The starting design is a 66-residue minibinder that lies against a bacterial DUF4864 domain-containing protein, mainly through its first and fourth helices.

Target, possibly one domain of the protein: MTCTPLPTTTASTGVKCRSAVALFVALGFTAAPVAMPTDAHAAREAHIEAEQKAASVAHHDLVAIQQVIREQMAAFSADDAQAAFKYATPMVQKRFGNADKFFAMVKTGYAPLYRARMVSFHLAKPDRGNEDAIIQSVIIQGPTGLLVNALYRMVRMDGGEWRIAGCVLRQSEEMAL

Starting binder: MKEEYSFFLSIAEMFGVSEEDIEKLEELAEAGNPKKFFSLFEKVLKEKGQDVSPFDLEFFYEDYLQ

The predicted pose of the binder on its target:
Amino acid sequence: MTCTPLPTTTASTGVKCRSAVALFVALGFTAAPVAMPTDAHAAREAHIEAEQKAASVAHHDLVAIQQVIREQMAAFSADDAQAAFKYATPMVQKRFGNADKFFAMVKTGYAPLYRARMVSFHLAKPDRGNEDAIIQSVIIQGPTGLLVNALYRMVRMDGGEWRIAGCVLRQSEEMAL
Amino acid sequence: MKEEYSFFLSIAEMFGVSEEDIEKLEELAEAGNPKKFFSLFEKVLKEKGQDVSPFDLEFFYEDYLQ
């Protein structure tokens, strides 16, 4: 029972049941209390919970994001440049011009993504409060066994699908175990 | 501010870059000064033991400079 009726006099002995504070407050106090600290406390707790939820990514979005990343990596392993290219945003596609150039870049600049042995999804968060842009952290074991942390920028398209807007690899020996 | 700056700001936050340096990066992003932004970004990441890949810099940096 989080209700703390300092004066139990007005609050019924059945206070164990309800937030009887509302009851000793029942009503109509002229200056009551107005804006009682109790209300501010409850609003603060609700605000904190809302902030925590706003900071998290919805589960169905995580599933979709992670599926896109898995499918692109599978396309890399299959040497299917066109399939891998389709998961990039239109802006990334325009920058590379075609799938073969994109795939060549991946093999030279993002080698651990090419035929990775293992993929482990970790923290995901909105990009500075933008719910349509998620930063997904991924631990990737490349074909040589080296561990890297890939930070994917995932962007929701107008049709609701997620696409890859960028990827930065981190070289962390601590992450490699 | 361009969304790409937001990405790099988020990366800096995830590496635990100080609030003071984050504020400096934000000011440079708002001013639209990519040379100073990425120079500071590289510096603060290096202080956290992280080198930004030259390939990532060429990909994103040239875009912001043009």
């Amino acid at each position: 029972m989080t209700c703390t009726p300092l004066p139990t006099t007005t609050a019924s002995t059945g206070v164990k049941c309800r937030s009887a504070v509302a009851l000793f407050v029942a009503l109509g106090f002229t200056a009551a209390p107005v804006a009682m600290p109790t209300d501010a406390h409850a609003a603060r707790e609700a605000h904190i919970e809302a902030e925590q939820k706003a900071a998290s990514v919805a589960h169905h979005d995580l599933v979709a994001i992670q599926q896109v990343i898995r499918e692109q990596m599978a396309a890399f392993s299959a040497d299917d440049a066109q399939a891998a290219f389709k998961y990039a945003t239109p802006m990334v596609q325009k920058r590379f011009g075609n799938a073969d150039k994109f795939f060549a870049m991946v093999k030279t600049g993002y080698a651990p993504l090419y035929r990775a042995r293992m993929v482990s999804f970790h923290l995901a968060k909105p990009d500075r409060g933008n719910e349509d842009a998620i930063i997904q952290s991924v631990i990737i074991q490349g074909p040589t066994g080296l561990l890297v942390n890939a930070l994917y920028r995932m962007v929701r398209m107008d049709g609701g699908e997620w696409r890859i807007a960028g990827c930065v690899l981190r070289q962390s020996e601590e992450m490699a175990l | 501010m361009k969304e790409e700056y937001s990405f790099f700001l988020s990366i800096a936050e995830m590496f635990g870059v100080s609030e003071e340096d984050i504020e400096k990066l934000e000011e440079l992003a708002e001013a639209g000064n990519p040379k100073k932004f990425f120079s500071l970004f590289e510096k603060v990441l290096k202080e956290k033991g992280q080198d930004v890949s030259p390939f990532d810099l060429e990909f994103f940096y040239e875009d912001y400079l043009q």

On the binder's first helix, Phe7, Ile11 and Met14 cover a strand surface formed by the target's Ile135, Leu151 and Val168, while polar neighbours meet its Lys125, Asp127, Arg128 and Arg153. The fourth helix sets Phe55 and Phe59 against the target's helices. Every structure and outcome here is computed, and none is measured. Each mutant is built on the running best and compared with it.

Does Glu26→Lys favour binding or disfavour it?

Prediction: Disfavours it. Glu26, on the binder's second helix, forms a salt bridge with the target's Arg128. The mutant cannot be placed confidently, but swapping an attractive charge for a repulsive one is a plausible cause.

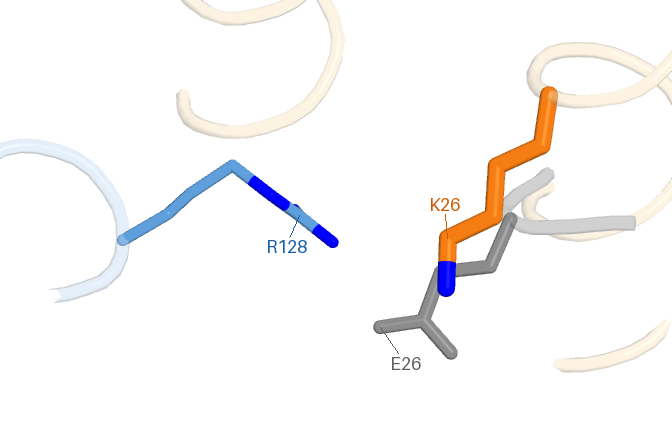
Glu26→Lys beside the target's Arg128, with the old side chain gray, the new one orange and target residues blue. Each close-up shows one of several predicted models, with close polar atoms joined by dashes; the text follows the consensus of the predictions, so the two can differ.

Does Ser10→Asp retain, exceed or fall short of the binding of the running best?

Prediction: Falls short of it. The binder's Ser10 hydrogen-bonds to the target's Asp127. No reliable pose emerges for the mutant, though one carboxylate would be expected to repel another.

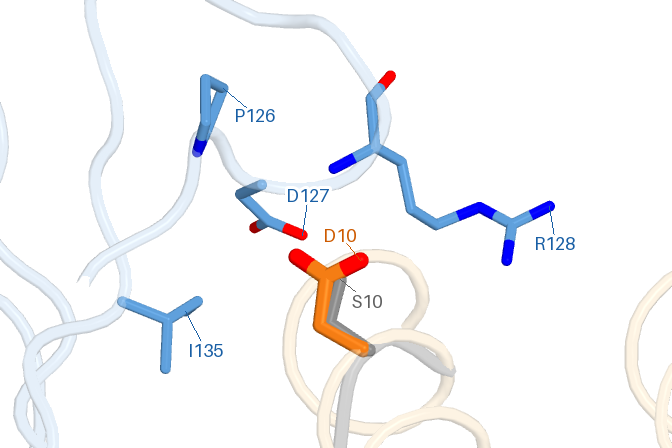
Ser10→Asp overlaid on the starting pose, near the target's Asp127, Arg128 and Ile135.

How does Ser53→Phe fare against the target?

Prediction: About equally. Neither side chain makes lasting contact from this binder loop. The pose shifts, giving the binder's Gln50 a hydrogen bond to the target's Arg170 and costing Glu13 its salt bridge to the target's Lys125. The starting design stays.

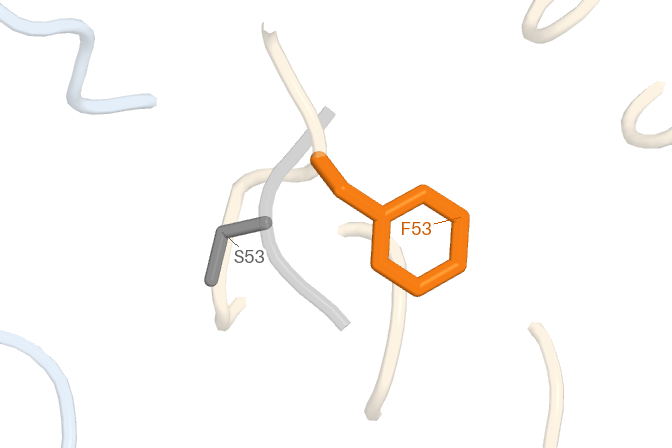
Ser53→Phe, with no target residue near enough to draw.

Is Leu9→Ile + Asp56→Thr + Asp63→Leu expected to keep, gain or lose binding?

Prediction: Likely to gain binding. Ile9 rests against the target's Arg128, as leucine did. On the fourth helix, Asp56 hydrogen-bonded to the target's Tyr110 and touched Val168, whereas Thr56 nestles against Tyr110 and Leu169. Leu63 gives up a salt bridge with the target's Arg95, but lies against that residue and Val92 and adds a backbone hydrogen bond to Arg95.

Shedding charge may suit this largely nonpolar face, though no single substitution can take the credit. All three are carried forward.

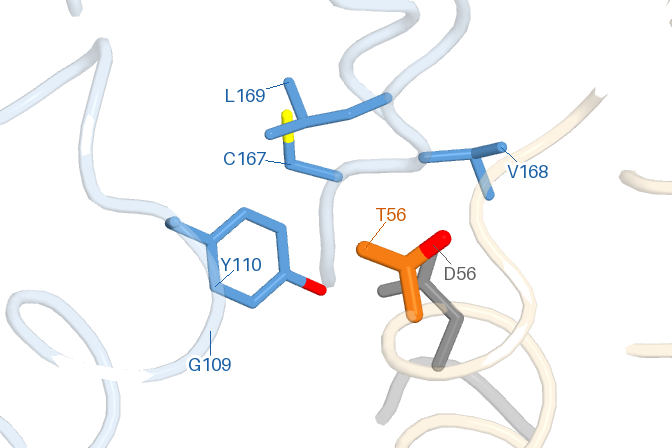
Asp56→Thr among the target's Tyr110, Val168 and Leu169.

What happens to predicted affinity with Ile11→Val?

Prediction: It falls. The binder's Ile11 spans the target's Leu151 and Val168, while valine, a carbon shorter, reaches only Leu151. The binder's Ser53 also loses its hold on the target's Leu169. The extra reach appears to matter.

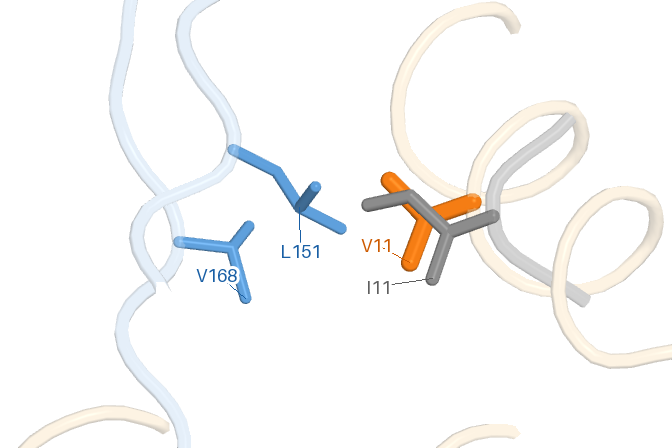
Ile11→Val beside the target's Leu151 and Val168.

Is Gln66→Met predicted to improve on the running best?

Prediction: No, a step backward. The binder's terminal glutamine only grazes the target's Arg95, and methionine finds no lasting partner. Thr56 loses contact with the target's Tyr110 and Leu169, but the contacts do not explain how a change at the tail would cause that.

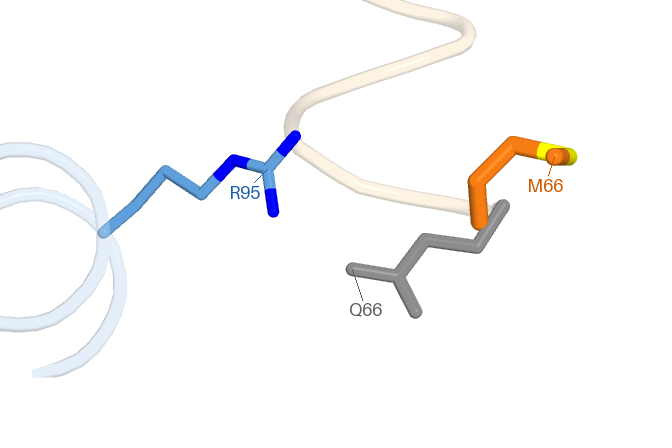
Gln66→Met near the target's Arg95.

On the present running best, does Ser53→Phe favour binding or disfavour it?

Prediction: Favours it, strongly. In this background the binder's Ser53 already touches the target's Leu169, with a hydrogen bond between their backbones. Phenylalanine keeps that bond and spreads across the target's Val148, Leu169, Arg170 and Gln171.

The same substitution made little difference earlier, probably because a large ring helps only once the loop sits against a surface it can cover. Phe53 joins the running best.

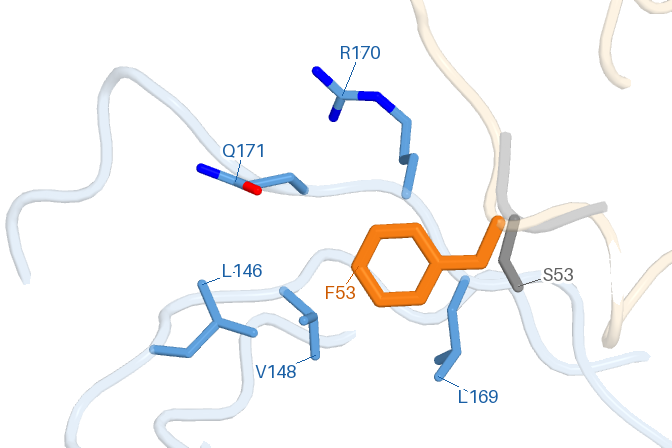
Ser53→Phe among the target's Val148, Leu169, Arg170 and Gln171.

Does Phe7→Leu + Ile9→Val + Phe15→Ala retain, exceed or fall short of the running best's binding?

Prediction: Falls far short. All three shrink side chains on the first helix. Leu7 still meets the target's Ile135, Arg153 and Val168, but loses Phe7's contact with Tyr152 and its backbone bond to Asp127. Val9 only brushes the target's Arg128, and Ala15 leaves behind Leu151 and Arg170, which Phe15 covered. Lost nonpolar contact is a likely cause, though the blame cannot be divided.

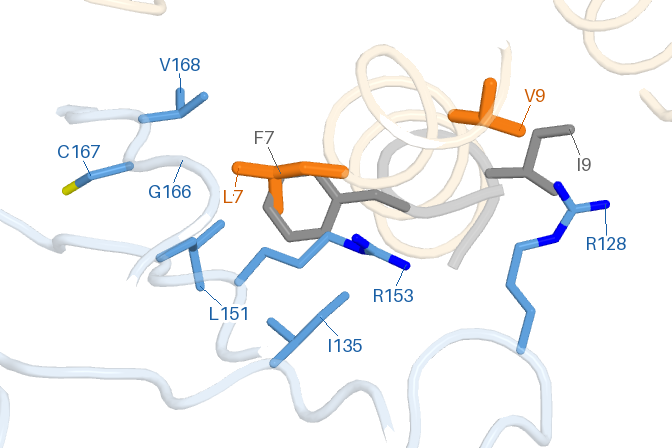
Phe7→Leu and Ile9→Val, with the target's Arg128, Ile135, Arg153 and Val168.

How does Phe60→Asn fare compared with the running best?

Prediction: It fares better. Phe60, on the fourth helix, lies over the target's strand from Gly166 to Val168. Asparagine instead hydrogen-bonds to the target's Tyr110 and the backbone of Cys167, and the binder's Glu13 regains its salt bridge with Lys125. An amide can satisfy polar groups that a ring merely covers, which may explain the gain. Asn60 is kept.

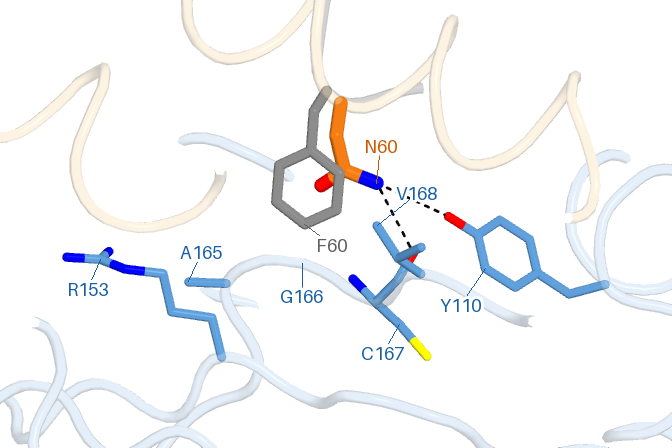
Phe60→Asn beside the target's Tyr110, Gly166, Cys167 and Val168.

With Asn60 in place, is Ser10→Asp expected to keep, gain or lose binding?

Prediction: Likely to lose a great deal. Aspartate forms salt bridges with the target's Lys125 and Arg128, but sits close to the like charge of Asp127, serine's hydrogen-bond partner. The binder's Ile11 also slips off the target's Val168. The new ion pairs apparently cannot pay for the repulsion and disturbed packing.

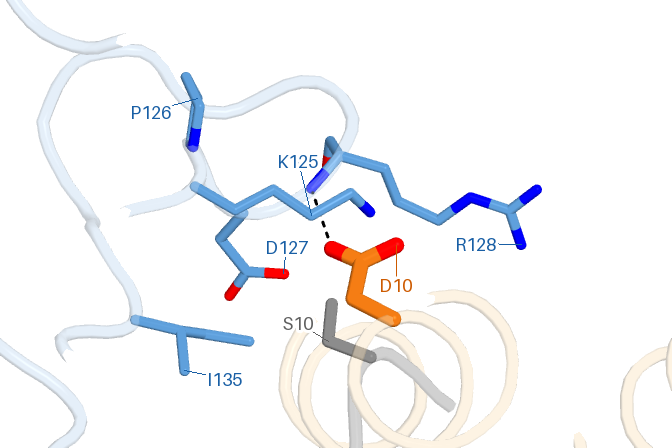
Ser10→Asp among the target's Lys125, Asp127 and Arg128.

How does predicted affinity respond to Glu4→His + Phe15→Leu + Gln66→Met?

Prediction: It holds steady. Binder positions 4 and 66 have no persistent contact before or after, so the earlier setback with Met66 may depend on context. Leu15 keeps phenylalanine's contacts with the target's Leu151 and Arg170, which alanine had lost, suggesting that nonpolar bulk matters more here than a ring. None is adopted.

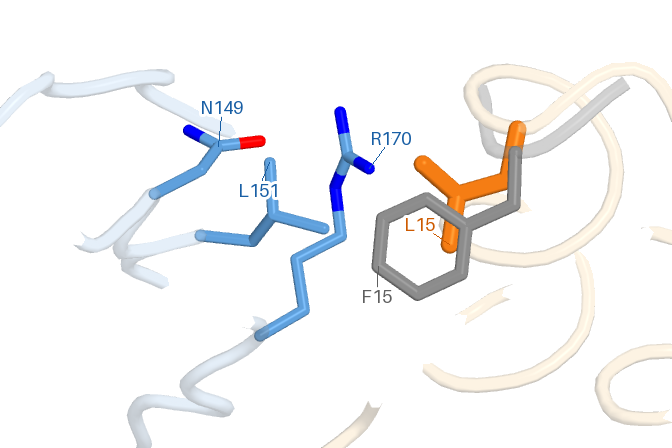
Phe15→Leu beside the target's Leu151 and Arg170.

Is Ile9→Val predicted to be an improvement?

Prediction: No, roughly equal. Both branched side chains lean on the target's Arg128, and Ile9 stays. This hints that the earlier loss involving Val9 owed more to the substitutions at binder positions 7 and 15, although the background has since changed.

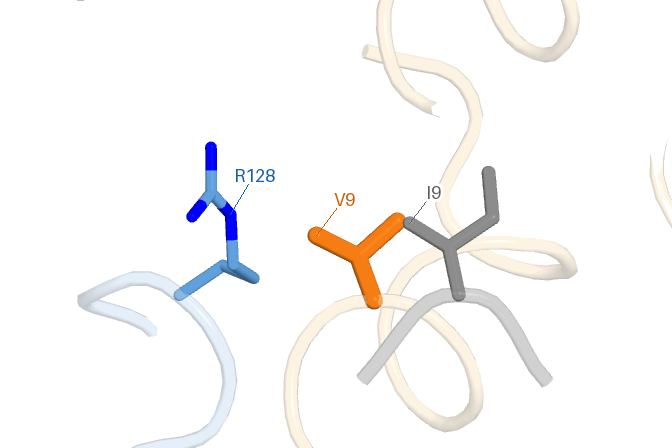
Ile9→Val next to the target's Arg128.

Does Phe55→Glu favour binding or disfavour it?

Prediction: Disfavours it, heavily. The binder's Phe55 covers the target's Met105, Gly109 and Tyr110, while glutamate only skims Gly109. Glycine has no side chain, leaving a flat spot that suits a ring, and this uncharged patch probably offers a carboxylate little in return.

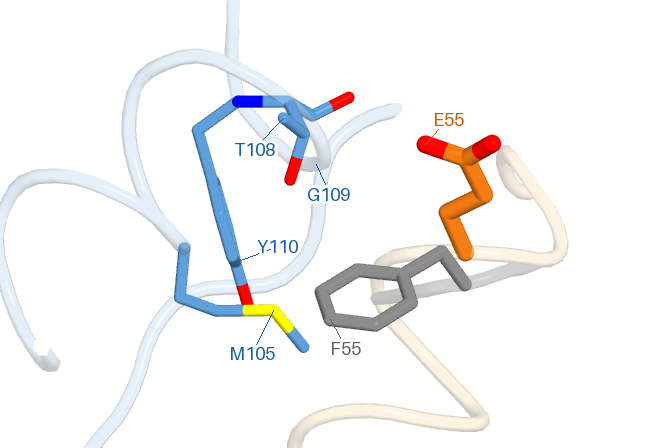
Phe55→Glu by the target's Met105, Gly109 and Tyr110.

Does Ile22→Val retain, exceed or fall short of the running best's binding?

Prediction: Retains it. Ile22, on the binder's second helix, makes only glancing contact with the target's Arg128, and valine makes none that lasts. There seems to be little to lose here, and the running best is unchanged.

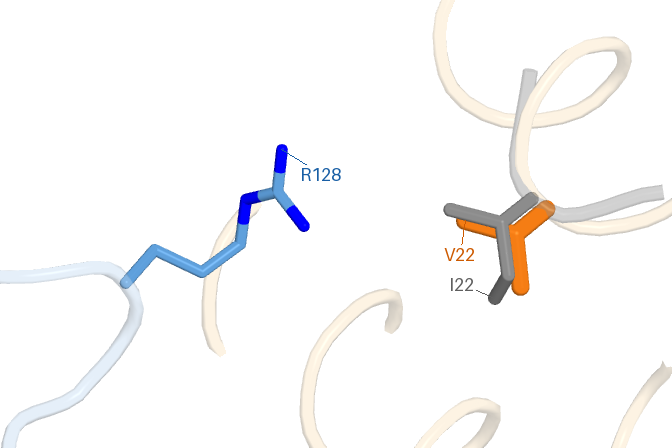
Ile22→Val near the target's Arg128.

How does Thr56→Trp fare against the target?

Prediction: Much worse. The binder's Thr56 tucks among the target's Tyr110, Val168 and Leu169 and hydrogen-bonds to the Leu169 backbone. Tryptophan holds no stable contact at all. It is probably too bulky for this niche, and it lacks threonine's hydroxyl.

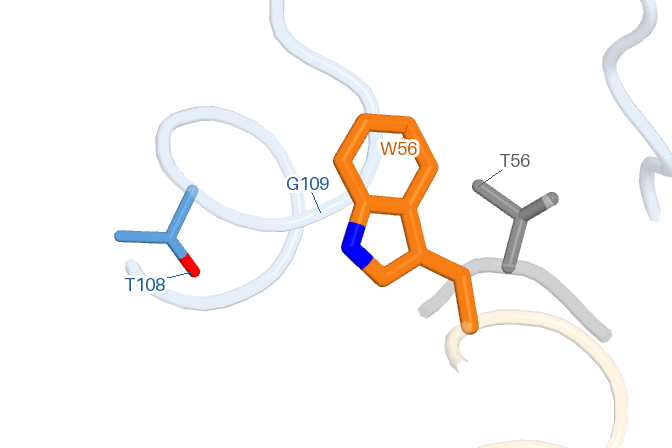
Thr56→Trp near the target's Thr108 and Gly109, with the old binder overlaid on the new pose.

Is Ser10→Asp + Leu57→Val + Tyr64→Phe expected to keep, gain or lose binding?

Prediction: Likely to lose much of it. The mutant's placement is too uncertain to read contacts from. In the running best, Ser10 bonds to the target's Asp127, Leu57 touches Val168, and Tyr64 hydrogen-bonds to Arg153 and the Ala165 backbone. Asp10 was harmful alone and could account for the result, so the cost of shortening Leu57 or removing Tyr64's hydroxyl remains unknown.

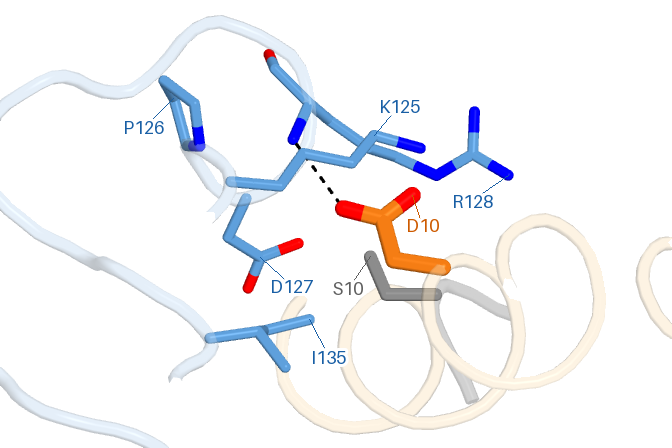
Ser10→Asp with the target's Lys125, Asp127 and Arg128.

What does Tyr64→Val do to predicted affinity?

Prediction: It falls sharply. Besides its hydrogen bonds to the target's Arg153 and Ala165, the binder's Tyr64 rests against Met91. Valine keeps none of these contacts. Reach and hydroxyl disappear together, so either or both may be responsible.

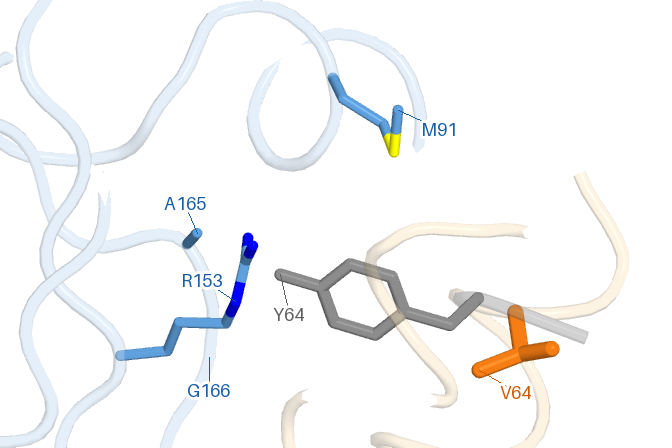
Tyr64→Val among the target's Met91, Arg153 and Ala165.

The overall best design carries Leu9→Ile + Ser53→Phe + Asp56→Thr + Phe60→Asn + Asp63→Leu. It is predicted to bind far better than the start, and its interface is modelled with confidence.

Final binder: MKEEYSFFISIAEMFGVSEEDIEKLEELAEAGNPKKFFSLFEKVLKEKGQDVFPFTLEFNYELYLQ

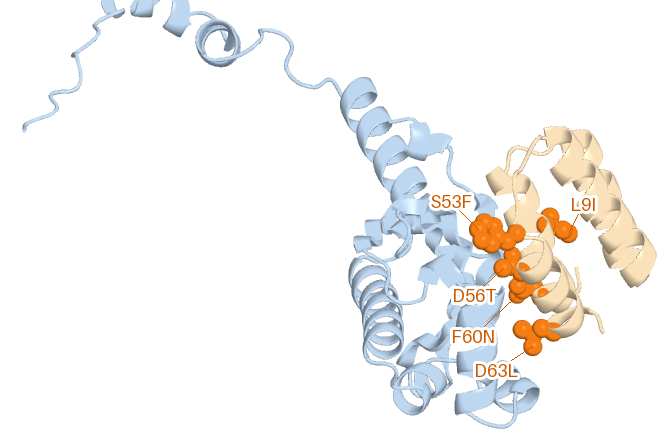
The final complex, with the target pale blue, the binder pale orange and the side chains that differ from the start as orange spheres.

The predictions favour a binder that covers this target's nonpolar patches and pairs with the polar groups between them. On the first helix, that means isoleucine's reach at position 11 and, less certainly, Phe7 and a sizeable hydrophobe at 15. Near the target's Asp127 and Arg128, they favour neutral Ser10 and acidic Glu26, while position 9 accepts isoleucine or valine.

Further along the binder, they favour Phe53 once its loop lies against the target's Leu169, and Phe55 over Met105 and Gly109. Compact polar side chains suit positions 56 and 60, where threonine and asparagine bond to the target's strand backbone. Tyr64 supplies both reach and hydrogen bonds, and Leu63 fits beside the target's Met91 and Val92, though it was never tested alone.

The substitutions to avoid, on these predictions, are an acid at binder position 10 or 55, lysine at 26, tryptophan at 56, and valine at 11 or 64.